Scientist: How does a small helical protein grip a surface where oily side chains lie beside both acidic and basic ones? That is the problem at this site on a NIPSNAP domain-containing protein from the TACK group.

The target sequence is: MTVFIVRTYVVKPDKLKEHNEWGKKLVALMKKQPRLFRGAKSMRVLSHKYGGKVGGFTAMWKFDSLADAEQWERGFVEVKESAELRAAFLSLIVPGSYSECIWEPVRTVNRKPKKPYTR

The starting minibinder is: GLSDAEQRRRAEEAVAEILSKLGELQRHIEESDRAASPSDTSEERDRRALKRFQLKRRLWNAVNDAAVNTPPSPRLTAAIRLVALLTPLV

Folding the sequences together gives this model.
Amino acid sequence: MTVFIVRTYVVKPDKLKEHNEWGKKLVALMKKQPRLFRGAKSMRVLSHKYGGKVGGFTAMWKFDSLADAEQWERGFVEVKESAELRAAFLSLIVPGSYSECIWEPVRTVNRKPKKPYTR
Amino acid sequence: GLSDAEQRRRAEEAVAEILSKLGELQRHIEESDRAASPSDTSEERDRRALKRFQLKRRLWNAVNDAAVNTPPSPRLTAAIRLVALLTPLV
């Protein structure tokens, strides 16, 4: 069953540039070691333009199952190359602002796309 | 506010809570790995994965509570950093 891991956080106002550089490093790691992200069908990071939290960001990760999401997490945390990114992330965000949710699509409304890629 | 002794006690309680929750998560991962079998159904795999995410949520609730409600200390900072190294945040 398709699931979304949805992580929301607030970036410190004086760390927005560093957060952008952090995101570039994450994307570079994904390209360099795609096996570490196996099972992740897509990833999007969205800034909260209006509503939500001022300075807030949401990262959405799509998986074919919760077990696939768990497998992805294992690979990511077991690789030393991602450790710097994981440690640096906390210095960029407002303490206590981090949350994580697991969501499922509402099947009567949301149909699987015919194409393998969505925006 | 709080006396120095009370601040130190709160910081140690927060550290202990974070480390306790991290230990629960790590024990579940070890137990789940021992119980895993190629014959497991997808439902069995998803149930173990859900438990891992539930334990990770309890861990992050403790981290968030400490970050908001506890005066900073070197031990608290180290505990929170350890959680960040051992769990994904993105």
């Amino acid at each position: 069953m398709t699931v979304f891991i949805v992580r929301t956080y607030v970036v410190k106002p004086d760390k927005l540039k560093e957060h952008n550089e952090w995101g570039k490093k994450l994307v570079a790691l994904m390209k360099k070691q795609p096996r570490l992200f196996r099972g992740a069908k897509s990833m999007r990071v969205l800034s909260h333009k209006y509503g939500g939290k001022v300075g807030g960001f949401t990262a959405m990760w799509k998986f074919d199952s919760l077990a696939d999401a768990e497998q992805w997490e294992r690979g990511f945390v077991e690789v030393k190359e991602s450790a710097e990114l994981r440690a640096a992330f906390l210095s960029l965000i407002v303490p206590g602002s981090y949350s994580e949710c697991i969501w499922e699509p509402v099947r009567t409304v949301n149909r699987k796309p015919k194409k393998p890629y969505t925006r | 506010g709080l006396s120095d002794a009370e601040q130190r006690r709160r910081a140690e309680e927060a550290v202990a809570e974070i480390l306790s929750k991290l230990g629960e998560l790590q024990r579940h991962i070890e137990e789940s790995d021992r119980a895993a079998s190629p014959s497991d159904t997808s439902e069995e795999r998803d149930r173990r994965a859900l438990k891992r995410f539930q334990l990770k949520r309890r861990l992050w609730n403790a981290v968030n509570d400490a970050a908001v409600n506890t005066p900073p200390s070197p031990r608290l900072t180290a505990a929170i950093r350890l959680v960040a190294l051992l769990t994904p945040l993105v």

Colleague: All structures and binding effects here are inferred by computation, not observed. The binder's second helix runs along target L66, E70 and Y98, while its C-terminal tail reaches target W22, L26 and F89. Each mutant is compared with the parent sequence, the best design up to that point.

Scientist: What does R52I do in the binder's second helix?

Colleague: It is predicted to be helpful and enters the parent sequence. The arginine forms a salt bridge with target E70 but also sits near the positive target R74. Isoleucine still rests against E70, so relief from repulsion may outweigh the lost bridge.

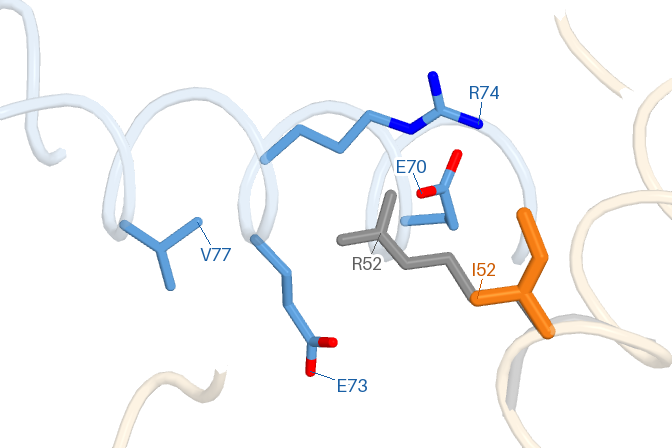
R52I near target E70 and R74, with the old side chain gray, the new one orange and target residues blue. Only one of the repeated predictions is pictured each time, with dashes for its possible hydrogen bonds; the discussion ignores those that don't recur across predictions.

Scientist: And K56Y/V90F, in the second helix and tail?

Colleague: Predicted affinity is far lower, so neither swap stays. Tyrosine gives up the lysine's salt bridges to target E73 and E100. Phenylalanine keeps the valine's contacts and adds target F76 and F89. The lost charge pairing is a plausible cause, though the swaps are not separated.

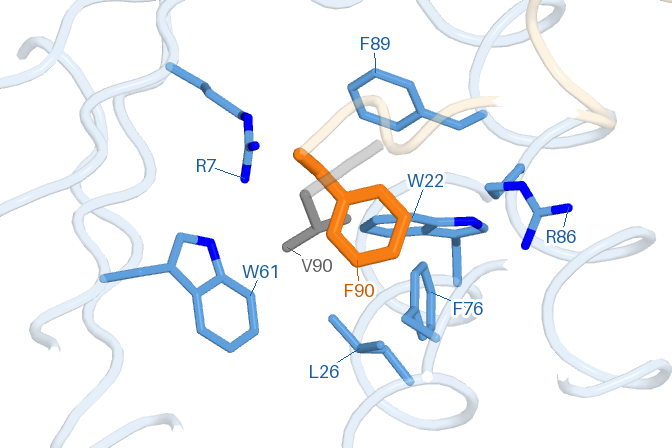
V90F among target W22, L26, W61, F76 and F89.

Scientist: How about N64H/V90D, in the same two segments?

Colleague: This mutant underperforms badly in silico and is dropped. Histidine lies against target G96 and Y98 but lacks the asparagine's hydrogen bond to the Y98 backbone. Aspartate loses the valine's packing on target W22, L26 and W61, along with its backbone hydrogen bonds. A charge probably suits that oily pocket poorly, but either swap could contribute.

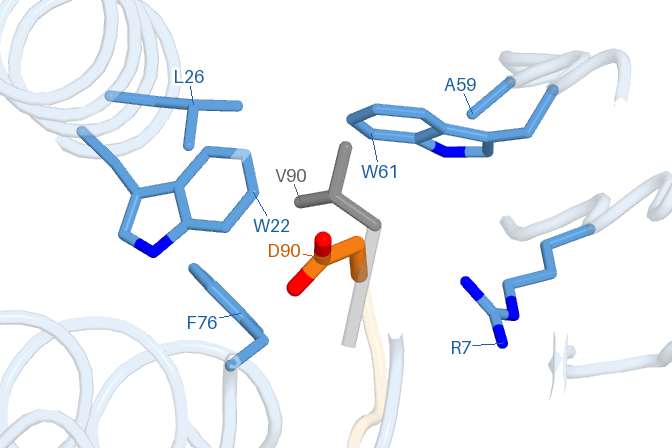
V90D with target R7, W22, L26 and W61.

Scientist: What about A84E/L89I, in the third helix and tail?

Colleague: The pair is predicted to be harmful and is set aside. Position 84 still meets target R86 and L90, and position 89 still meets target F89, L90 and Y98. Binder L85 slips off target A83, but the contacts offer little explanation.

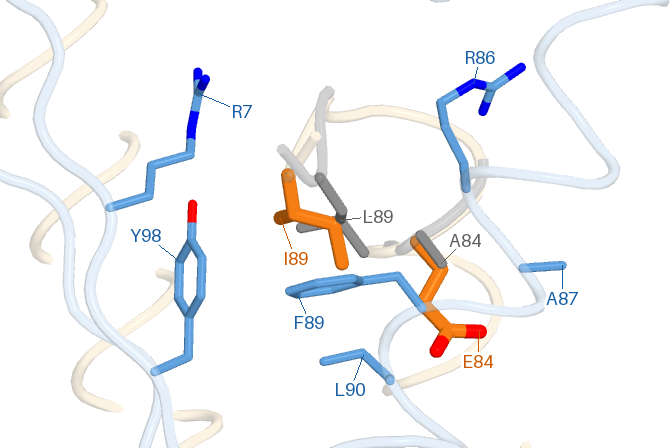
A84E/L89I beside target R86, F89, L90 and Y98.

Scientist: Next, V68N/L85E, in the second and third helices?

Colleague: Predicted affinity is about unchanged, and the parent sequence stands. Either residue at 68 only grazes target P95 and G96. Glutamate at 85 loses the leucine's contact with target A83 but keeps the backbone hydrogen bond to target R86, which needs no particular side chain.

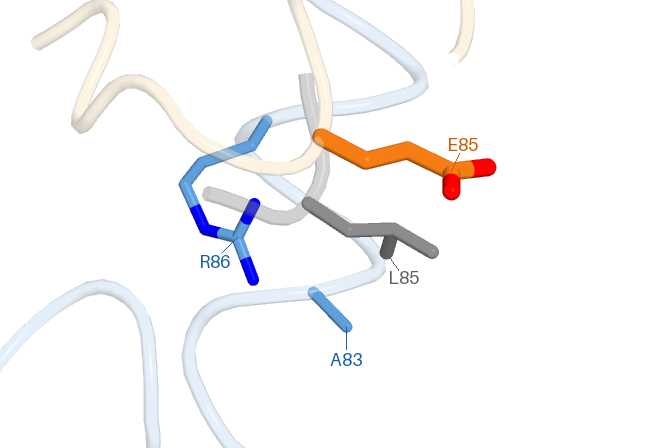
L85E near target A83 and R86.

Scientist: What happens with I29R/L89V, in the first helix and tail?

Colleague: It outperforms the parent sequence in silico, and both swaps carry forward. Isoleucine hardly reaches target R74, whereas arginine lies along it and makes a hydrogen bond involving the backbone, despite their like charges. Valine keeps target F89 and Y98 but lets go of L90. The new R74 contact may be the gain, though this pair cannot establish that.

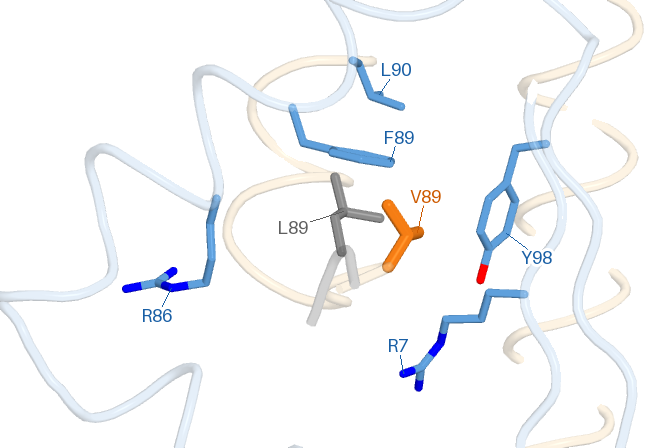
L89V with target F89, L90 and Y98.

Scientist: And A49K, in the second helix?

Colleague: That swap is predicted to be harmful and is not kept. Alanine nestles against target L66, A67 and E70. Lysine retains those neighbours and forms a salt bridge with E70, but brings positive charge near target R74. Repulsion or bulk could outweigh the bridge.

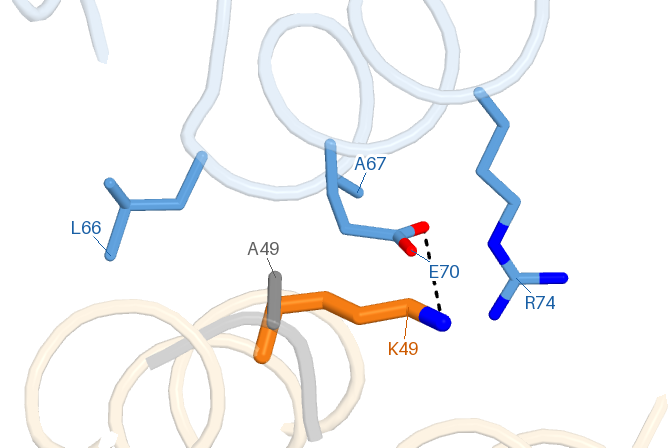
A49K beside target L66, A67, E70 and R74.

Scientist: How does S32R/F53Y fare, in the first and second helices?

Colleague: It is predicted to be harmless, with no gain to carry forward. Tyrosine keeps the phenylalanine's seat among target I5, L66, A69 and I102, adding hydrogen bonds to target E73 and the nearby backbone. Unlike serine, arginine at 32 pairs with target E70, but it also approaches target R74, from which binder R29 disengages. Gains and losses may cancel.

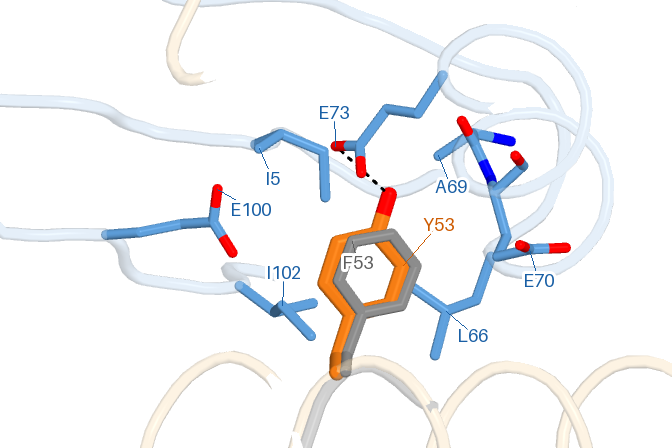
F53Y among target I5, L66, A69, E73 and I102.

Scientist: Back at binder position 49, what about A49L?

Colleague: Predicted affinity falls sharply, so alanine stays. Leucine touches the same target residues, yet binder D46 loses its hydrogen bond to the target A67 backbone, and binder R29 no longer nestles against target R74. The larger side chain may nudge the helices out of place.

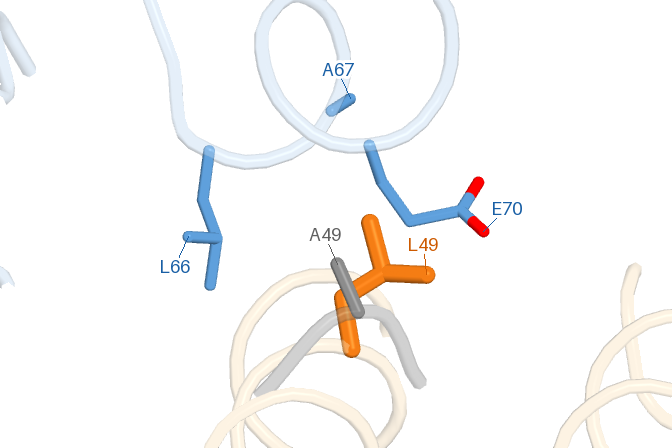
A49L against target L66, A67 and E70.

Scientist: And A49V?

Colleague: It underperforms in silico and is also dropped. Valine meets target L66, A67 and E70 just as alanine does, and binder D46 even gains contact with L66. The contacts show no clear defect, but poorer results for lysine, leucine and valine together suggest limited room.

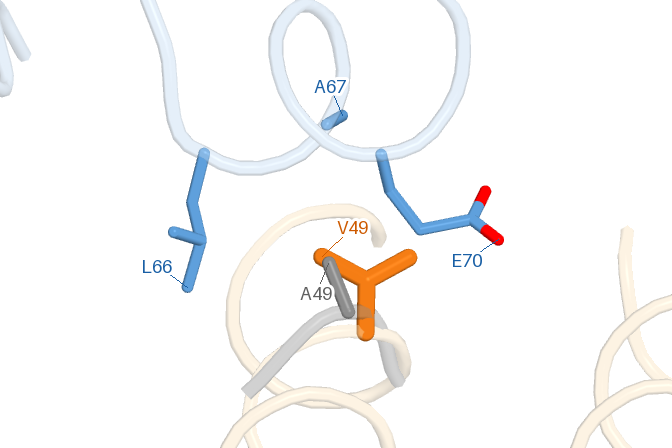
A49V against target L66, A67 and E70.

Scientist: What does A35L do in the first helix?

Colleague: Predicted affinity is essentially the same, and the swap is not adopted. Neither side chain makes lasting contact with the target, so the extra hydrophobic surface presumably has nothing to grip.

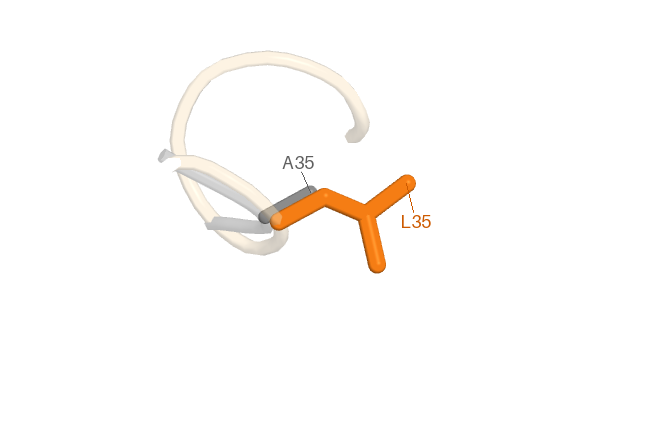
A35L, with no target residue close enough to be drawn.

Scientist: What about K56N/W60I, both in the second helix?

Colleague: This mutant is predicted to be very harmful and is discarded. Asparagine cannot reproduce the lysine's salt bridges to target E73 and E100. Isoleucine keeps the tryptophan's contact with target Y98 but trades L90 for E100, and binder V90 loses its backbone hydrogen bond to target R7. Both mutants lacking binder K56 fare badly, which suggests it matters, though each carries another swap.

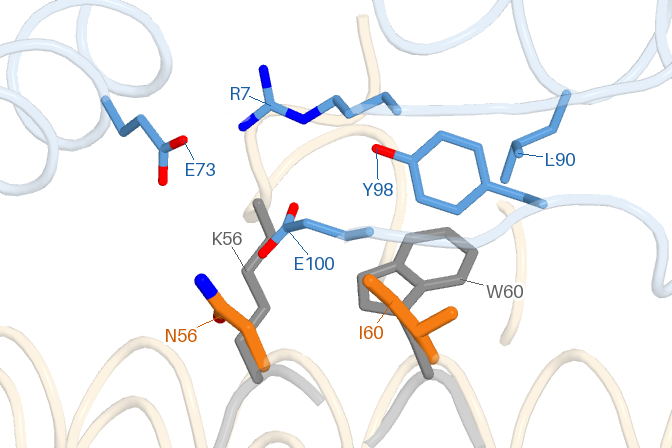
K56N/W60I near target E73, L90, Y98 and E100.

Scientist: And I80A/L85A, in the third helix?

Colleague: The pair performs about level in silico, leaving the parent sequence as it is. Position 80 only brushes target L90 either way. Alanine at 85 gives up the leucine's contact with target A87 but preserves the backbone hydrogen bond to target R86, so these side chains seem to contribute little.

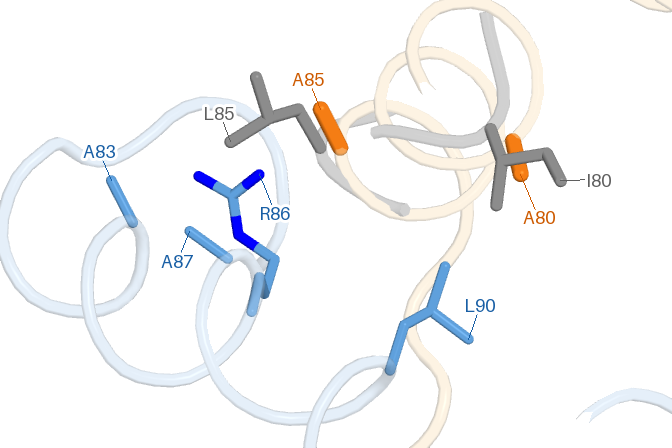
I80A/L85A near target R86, A87 and L90.

Scientist: How does V89P do in the tail?

Colleague: It is predicted to be harmless but no improvement, so valine remains. Proline keeps contact with target F89 and exchanges target Y98 for W22 and R86, apparently an even trade.

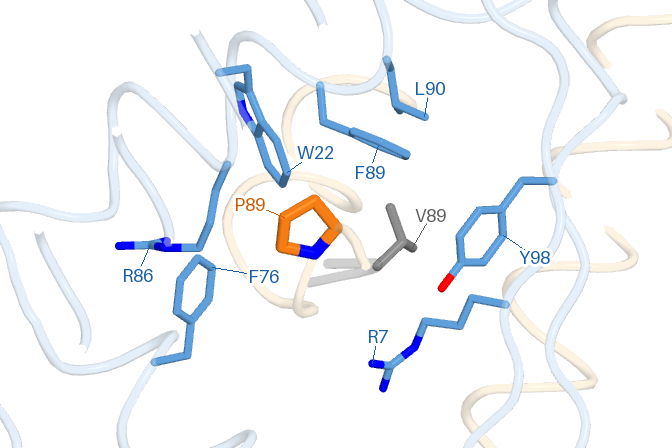
V89P with target W22, R86, F89 and Y98.

Scientist: And V89F/V90F, also in the tail?

Colleague: Predicted affinity is higher, and both swaps join the parent sequence. The ring at binder 89 adds target L90 to the valine's contacts. The ring at binder 90 keeps target W22 and F76 and adds L26, R86 and F89. They plausibly fill this hydrophobic region better, though neither earns the credit alone. Since V90F also appears in K56Y/V90F, this result points toward K56Y as the trouble there.

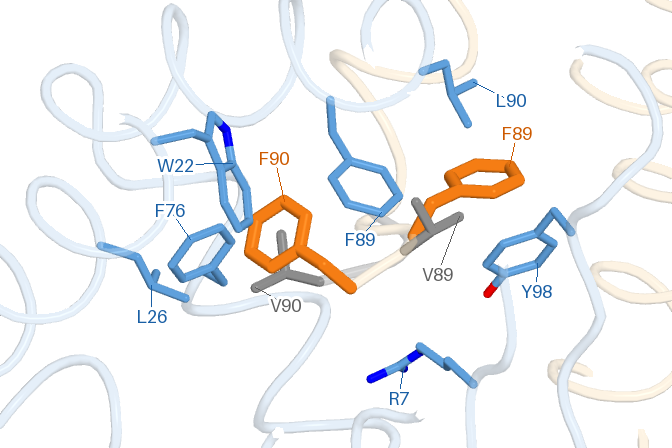
V89F/V90F among target W22, L26, F76, F89, L90 and Y98.

Scientist: What about A84L, in the third helix?

Colleague: It underperforms in silico, and alanine is retained. Leucine adds target A87 to the alanine's contact with target L90. However, binder F89 loses that same L90, and binder W60 leaves target S99 and E100, so the bulk may displace useful neighbours.

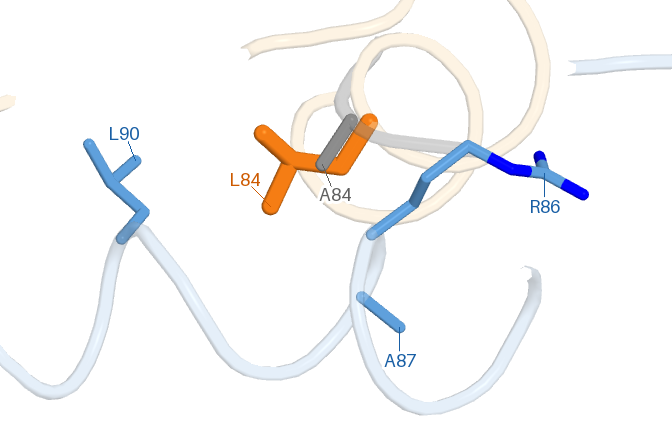
A84L beside target R86, A87 and L90.

Scientist: And R29I, in the first helix?

Colleague: Restoring isoleucine is predicted to be harmful, so arginine stays. The hydrogen bond and close packing with target R74 disappear, and binder K56 and W60 lose packing against target E100. This single swap supports a real contribution from R29 in the model.

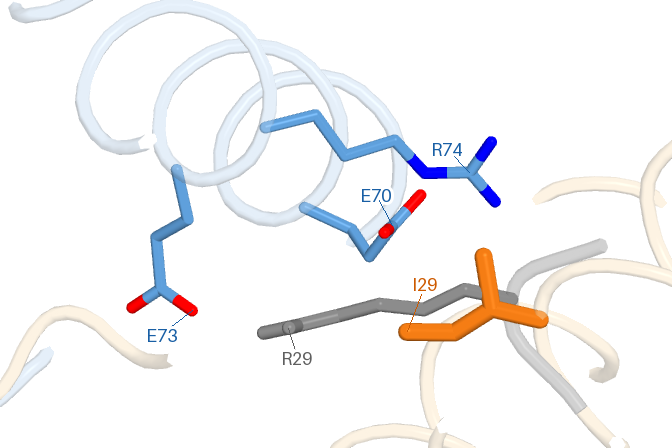
R29I near target E70, E73 and R74.

Scientist: Which design comes out best overall?

Colleague: The one carrying I29R/R52I/L89F/V90F relative to the start. It outperforms the starting design by a wide margin in silico, with a confidently predicted interface.

Its sequence is: GLSDAEQRRRAEEAVAEILSKLGELQRHREESDRAASPSDTSEERDRRALKIFQLKRRLWNAVNDAAVNTPPSPRLTAAIRLVALLTPFF

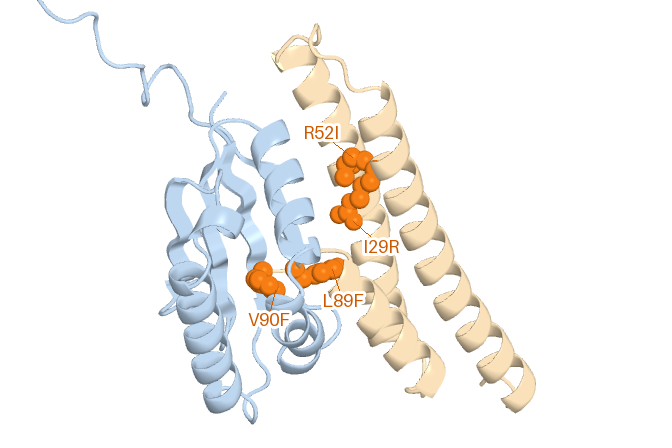
The final complex, with the target pale blue, the binder pale orange and side chains that differ from the start as orange spheres.

Scientist: So what does this target want from a binder?

Colleague: The predictions favor an aromatic ring at binder 53 against target I5, L66 and I102, and phenylalanines at binder 89 and 90 in the hydrophobic region around target W22, F76 and Y98. They support keeping binder K56 by target E73 and E100, with binder W60 and N64 along target Y98, though those three change only in paired swaps.

Near target E70 and R74, placement seems to matter more than charge alone: the predictions favor arginine at binder 29 but isoleucine at 52. They favor alanine at binder 49 and 84, while 35, 68, 80 and 85 appear tolerant. They argue against bulk at those two alanines, probably against acid at binder 90, and against assuming that an extra salt bridge makes a better design.